Scientist: The target is an SCP2 domain-containing protein from Pseudomonadota: MSLHPELAEHIEQAFPGRLAAPPQVAQDALTLILDNGVMLTVHYAAEDAYSLRWRTGLGPDAAEMGIDTAPTHPELATAPNHLHLDDGRVVPDPVTRVGANAAANLAALVEALLHDPLMKDKTA
The starting nanobody, numbered sequentially, is: EVQLVESGGGVVQPGGSLRLSCAASGFTISEYSMYWYRQAAGIERELIASINRAGHIYYVDSVKGRFTISRDNSENTMYLQMNSLRAEDTGLYYCAKLDLEAVRNLYKDTDGLLVWGQGTLVTVSS

Structure prediction before any mutation:
């Protein structure tokens, strides 16, 4: 069972008027376009298995960042989840918690992206 | 036929003002998210302001308080009022429209998500 239809509905209800287009639900992905130009692609398989990638704008060379749960960075304090910055660094995830409710994690990320797409305040 | 035509660019001294227009045809401007981007020489286009279908307005920090986006639905035109202009505001200014069909089809090329105008040049110099 895919979480993405329920997540799409939750985000529409939680952030009315903040999406630039209706959420796009595919079989294994959810795409959100926020009113500040962020395009967020959600792959949420389980409460402990997700990849949340975003582009900071819709124009041709927008930076890409993301949070994922791959166990590739066991040294980080928030392992397995971690944040890929726009400059290529990988840092502890300041937003999501593995095992937390998926809608709560996604809403926290959407809130953060509406204020600070580059995550500068949370990673300073 | 969807078209976006920018106008109102020109040469202005620092501290001056310009008002850019984006005349739209082939669609109703209030039914889509609309954007202003700018591009300085040798740099990627950057989003500077947007107005979405619900009327919510967004500005990047570098233009907040100086630029005002608006639209006139009776003229099917979007505007950017630019005040307190600085040398770093020099660039080519584009309006853009979100292409909902491209979003629905999940086209992978992010360049395909916006329909662009031709741009209007703004030069801020003494």
């Amino acid at each position: 069972m895919s979480l993405h239809p329920e997540l799409a509905e939750h985000i529409e209800q939680a952030f009315p008027g903040r999406l630039a287009a209706p959420p796009q639900v595919a079989q294994d992905a959810l795409t959100l376009i926020l009113d500040n130009g962020v395009m967020l692609t959600v792959h949420y398989a389980a409460e402990d298995a997700y990849s949340l990638r975003w582009r900071t704008g819709l124009g041709p060379d927008a930076a890409e960042m993301g949070i994922d749960t791959a166990p590739t960075h066991p040294e980080l304090a928030t392992a397995p989840n971690h944040l890929h910055l726009d400059d290529g660094r990988v840092v502890p995830d300041p937003v999501t918690r593995v095992g937390a409710n998926a809608a709560a994690n996604l809403a926290a990320l959407v809130e953060a992206l509406l204020h600070d797409p580059l995550m500068k305040d949370k990673t300073a | 036929e969807v078209q976006l035509v920018e106008s109102g660019g020109g040469v202005v001294q620092p501290g001056g003002s310009l008002r850019l227009s984006c005349a739209a045809s082939g669609f109703t401007i209030s039914e889509y998210s609309m954007y202003w981007y700018r591009q300085a020489a040798g740099i990627e286009r950057e989003l500077i302001a947007s107005i979405n279908r619900a009327g919510h307005i967004y500005y990047v920090d570098s233009v907040k308080g100086r630029f005002t986006i608006s639209r006139d639905n009776s003229e099917n035109t979007m505007y950017l009022q630019m005040n307190s202009l600085r040398a770093e505001d020099t660039g080519l200014y584009y309006c853009a429209k979100l292409d909902l069909e491209a979003v629905r089809n999940l086209y992978k090329d992010t360049d395909g998500l916006l329909v662009w105008g031709q741009g209007t040049l703004v030069t801020v110099s003494s």

Colleague: All structures and outcomes here are computed predictions, not measurements.

Scientist: Binder Y58 in CDR2 rests against target N36, and L98 in CDR3 against target A20 and I33. Is the Y58H+L98M variant going to bind worse?

Colleague: Yes, far worse in the prediction, so the starting design remains the parent sequence. No reliable pose emerges. The smaller ring or more flexible methionine may fit poorly.

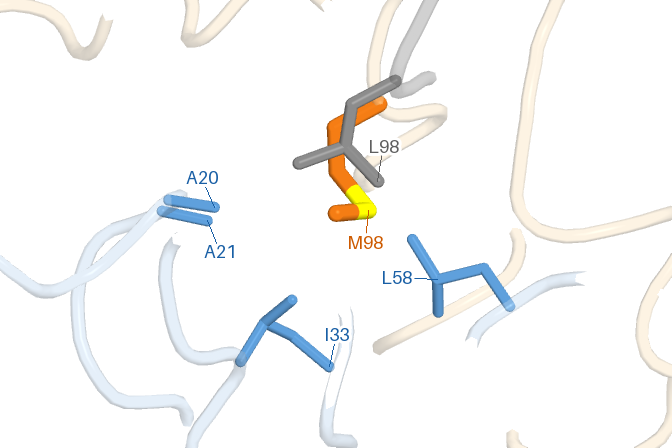
Binder L98M near target A20, I33 and L58, with the old side chain gray, the new orange and target residues blue. In every panel, a dashed line is a polar contact in that particular model; the text goes by what most predictions agree on, which may be fewer bonds.

Scientist: In CDR2, R53 grazes target A20 and P22, while V103 in CDR3 meets target Q24 and I33. Does R53V+V103T bind less or more avidly than the parent sequence?

Colleague: Much less avidly, as modelled, and it is dropped. Its placement is uncertain, but threonine's hydroxyl may suit nonpolar target I33 badly.

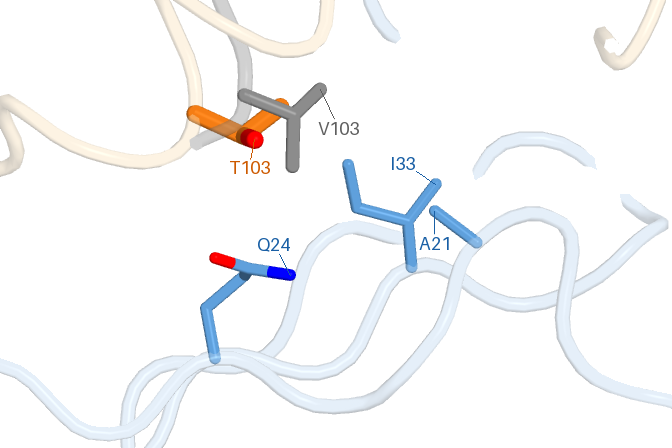
Binder V103T near target A21, Q24 and I33.

Scientist: V103I+T110M changes that same valine and CDR3's T110, which skims target R55. Does it impair binding?

Colleague: Yes, predicted binding is severely impaired, with no dependable pose, so the parent sequence stays. Position 103 may need both valine's size and its nonpolar character, though either trial's partner mutation could be responsible.

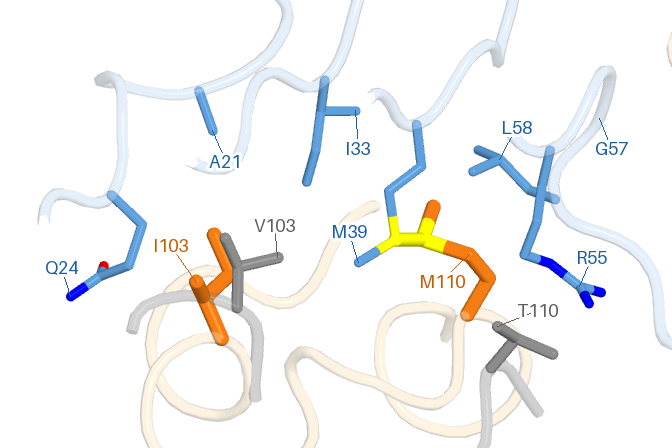
Binder V103I+T110M near target Q24, I33 and R55.

Scientist: CDR1's Y35 lies against target L58, and CDR2's N52 hydrogen-bonds to the backbone of target G17. Would Y35M+N52H disrupt binding?

Colleague: Yes, computed binding is weaker, and neither mutation is kept. The new contacts are unclear; histidine may not reproduce asparagine's bonding geometry, or the tyrosine ring may be missed.

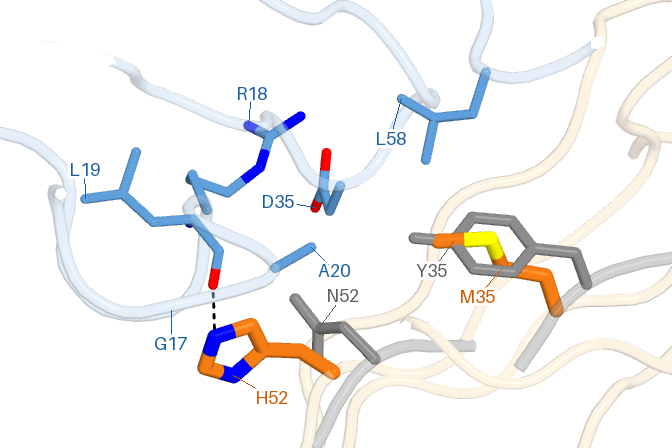
Binder Y35M+N52H near target G17, D35 and L58.

Scientist: CDR2's H56 leans on target R18 and hydrogen-bonds to it and target D35, while binder Y58 touches target N36. Does H56R+Y58F do anything to binding?

Colleague: Yes, it is predicted to weaken it, and is set aside. Without a trustworthy pose, I can only suggest repulsion from target R18 or a need for the tyrosine hydroxyl.

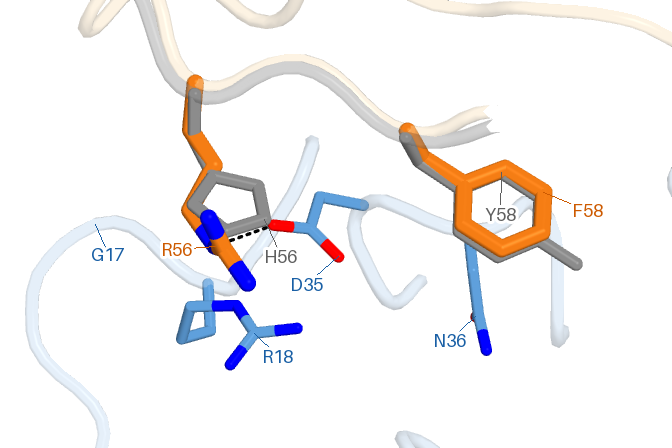
Binder H56R+Y58F near target R18, D35 and N36.

Scientist: Binder N52 bonds to target G17, and CDR3's L113 sits against target M39. Is N52W+L113I going to bind worse?

Colleague: Yes, it is expected to bind far worse, so the parent sequence stands. The binder cannot be placed reliably. Tryptophan may crowd the target loop, and isoleucine's different branching could contribute.

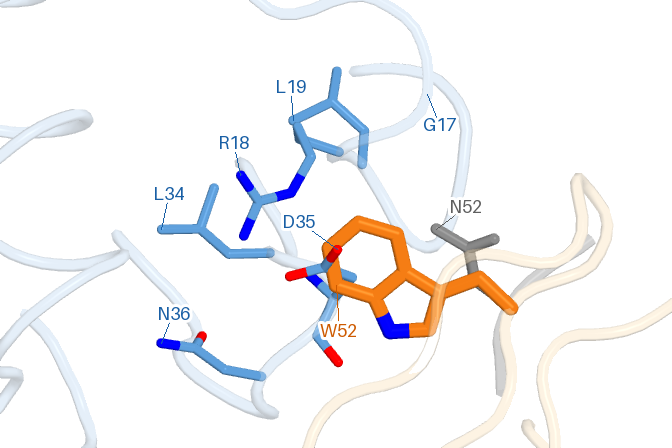
Binder N52W laid onto the parent sequence's pose, near target G17, R18 and D35.

Scientist: In CDR1, Y32 has no stable contact, while S33 touches target A20 and hydrogen-bonds to its backbone. CDR3's R104 brushes target Q24. Does Y32D+S33T+R104E bind less or more avidly?

Colleague: More avidly, by prediction, and it becomes the parent sequence. All three positions keep their former roles, and binder framework L47 now meets target N36. Threonine might steady the loop, but these contacts do not single out a cause.

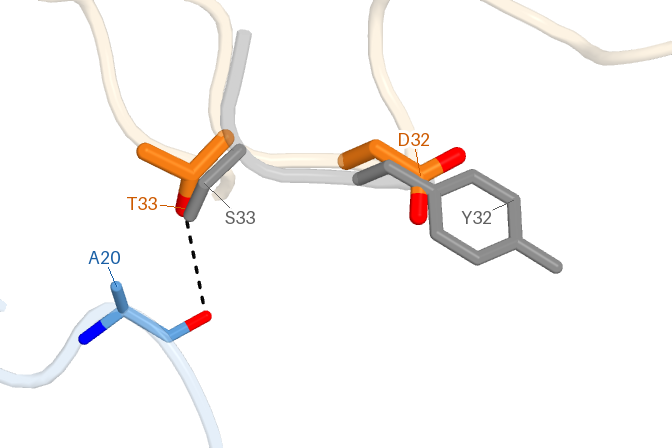
Binder Y32D+S33T with target A20.

Scientist: Binder N52 now bonds to target G17 and D35, L98 covers target A20 and I33, and E104 grazes target Q24. Does N52Y+L98D+E104I impair binding?

Colleague: Yes, modelled binding falls sharply, and the set is discarded. No convincing pose forms. Another ring at 52 may crowd a polar site, and burying aspartate against nonpolar residues is probably costly.

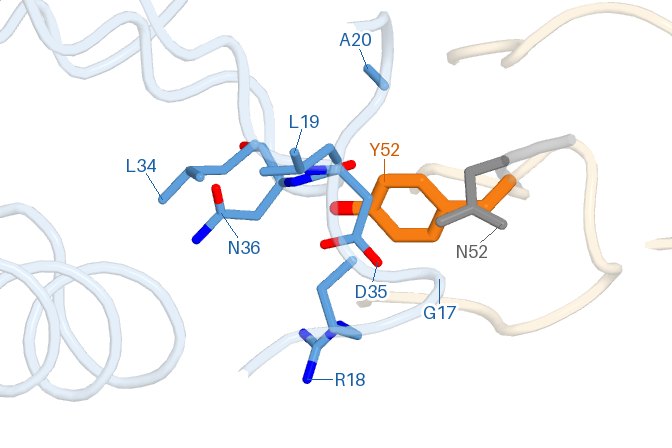
Binder N52Y laid onto the parent sequence's pose, near target G17, A20 and D35.

Scientist: CDR2's S50 hydrogen-bonds to the backbone of target D35, and CDR3's L114 contacts target L58. Would S50N+L114W disrupt binding?

Colleague: Yes, the predicted disruption is large, so neither carries forward. The arrangement is unresolved, but both replacements are bigger and may overfill their sites.

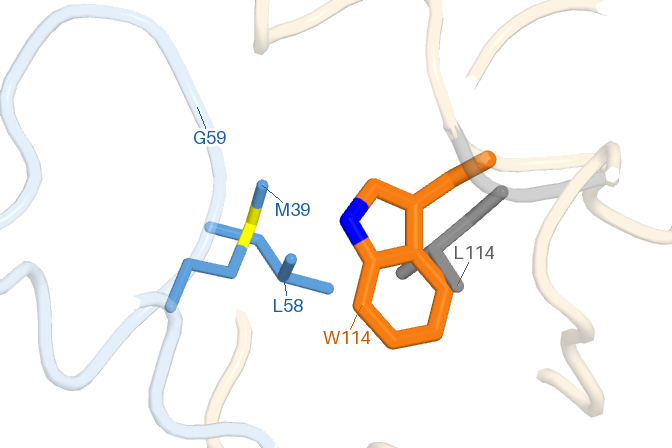
Binder L114W near target M39, L58 and G59.

Scientist: Binder H56 rests on target R18, and L113 now only skims target I33, M39 and L58. Does H56L+L113D affect binding at all?

Colleague: Yes, it greatly weakens computed binding and is dropped. With no reliable pose, the reasons are tentative: leucine, like arginine earlier, lacks histidine's ring, and aspartate brings charge to a greasy patch.

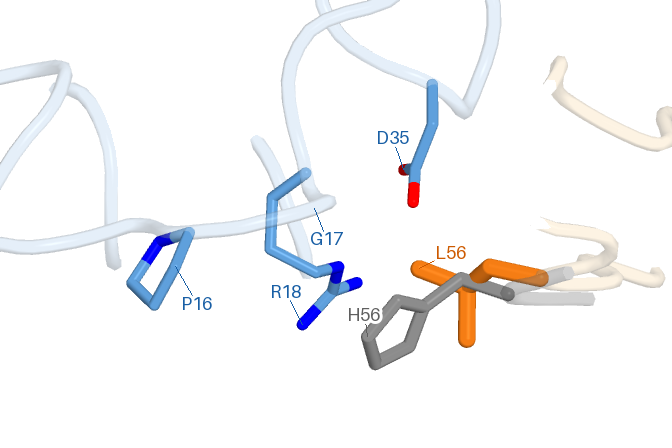
Binder H56L near target G17, R18 and D35.

Scientist: Neither K108 nor G112 in CDR3 touches the target consistently. Is K108E+G112E going to bind worse?

Colleague: No, it is predicted to bind better, making it the parent sequence. Binder E108 has no lasting contact and E112 just brushes target L58. However, binder Y107 now lies against target Q24 and hydrogen-bonds to the backbones of Q24 and T31, suggesting that the loop settles differently.

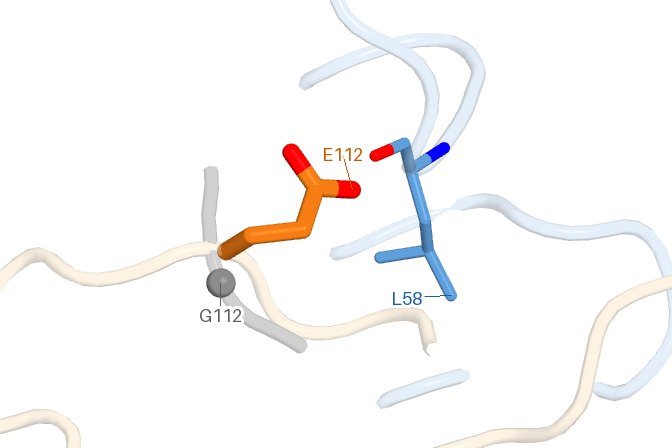
Binder G112E near target L58.

Scientist: CDR3's L100 touches target A21. Binder Y107 contacts target Q24, A26 and A29, with hydrogen bonds to Q24 and T31. Does L100N+Y107F bind less or more avidly?

Colleague: More avidly, as modelled, and both are kept. Binder N100 has no steady partner, while F107 loses the hydrogen bonds and lies along target Q24, V25 and A26. Elsewhere, binder T33 moves from target A20 to D35, Y35 meets target L58, and Y37 bonds to target G57's backbone, while framework L47 and W116 lose contacts. That target strand may prefer a plain ring, though neither mutation is tested alone.

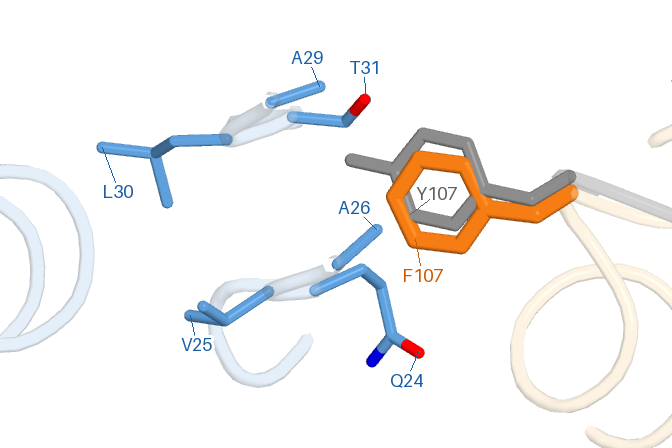
Binder Y107F near target Q24, V25, A26 and T31.

Scientist: CDR1's I29 and M34 make no stable target contact. Does I29F+M34L impair binding?

Colleague: No, it improves predicted binding and joins the parent sequence. Neither new residue engages the target, so contacts do not explain this. Better packing within the nanobody is one possibility.

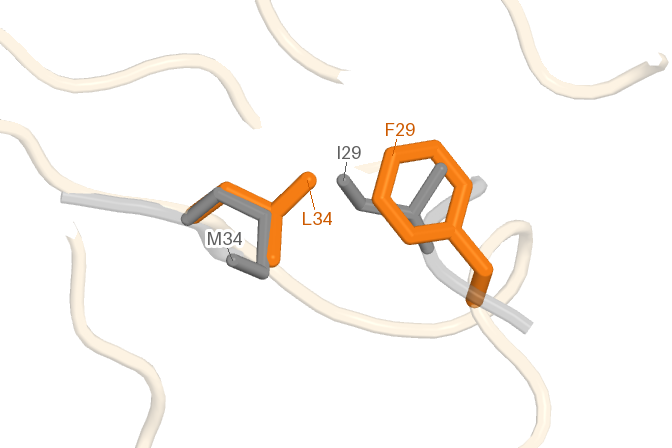
Binder I29F+M34L, with no target residue close enough to draw.

Scientist: Binder T33 sits against target D35, while E112 now has no persistent contact. Would T33A+E112S disrupt binding?

Colleague: Yes, severely in the prediction, so it is dropped. Neither new residue holds a contact, and binder L106 loses target M39. Alanine may be too short or miss the hydroxyl shared by serine and threonine; E112S may also unsettle CDR3.

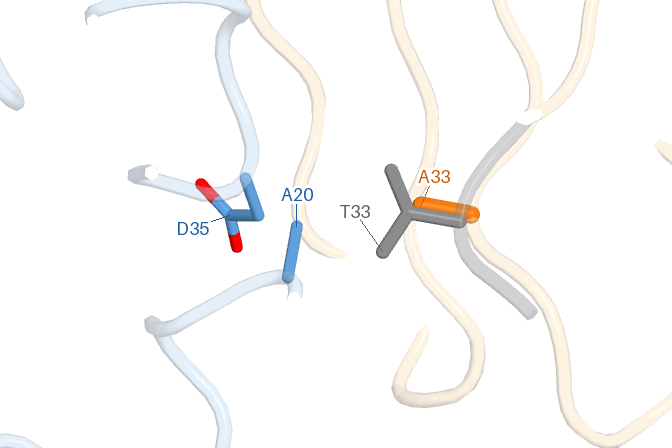
Binder T33A near target A20 and D35.

Scientist: Y58Q+E112V changes that glutamate and binder Y58, which now touches target N36 and P117. Does it do anything to binding?

Colleague: Yes, it greatly weakens modelled binding, and the parent sequence stays. Binder Q58 keeps target N36 but loses P117, T33 shifts from target D35 to A20, and L106 again loses target M39. Tyrosine's broad ring may matter, and the repeated loss hints that E112 supports CDR3 indirectly.

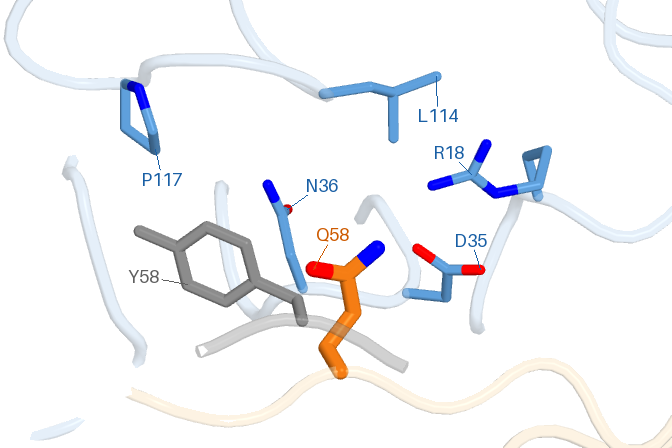
Binder Y58Q near target D35, N36 and P117.

Scientist: Which design comes out best?

Colleague: The one carrying I29F+Y32D+S33T+M34L+L100N+R104E+Y107F+K108E+G112E, predicted to bind far better than the start, with a confidently modelled interface: EVQLVESGGGVVQPGGSLRLSCAASGFTFSEDTLYWYRQAAGIERELIASINRAGHIYYVDSVKGRFTISRDNSENTMYLQMNSLRAEDTGLYYCAKLDNEAVENLFEDTDELLVWGQGTLVTVSS

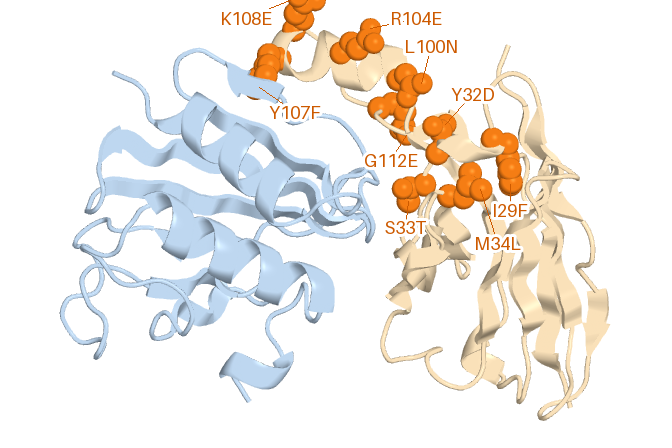
The final complex, with the target pale blue, the binder pale orange and side chains differing from the start as orange spheres.

Scientist: What does this target want from a binder?

Colleague: The predictions favor nonpolar CDR3 contacts: L98 and V103 on target I33, L106 and L113 on target M39, F107 along target Q24 to A26, and L114, joined by CDR1's Y35, on target L58. They favor compact polar residues, binder T33, S50 and N52, around target D35, with the rings of H56 on target R18 and Y58 on target N36 and P117. Binder F29, L34, E108 and E112 accompany gains without steady contacts.

They disfavor extra bulk at binder 50, 52 and 114, charge at 98 and 113, alanine at 33, and the replacements tried for H56, Y58, V103 and E112. Because every trial combines mutations, each single-position preference remains an inference.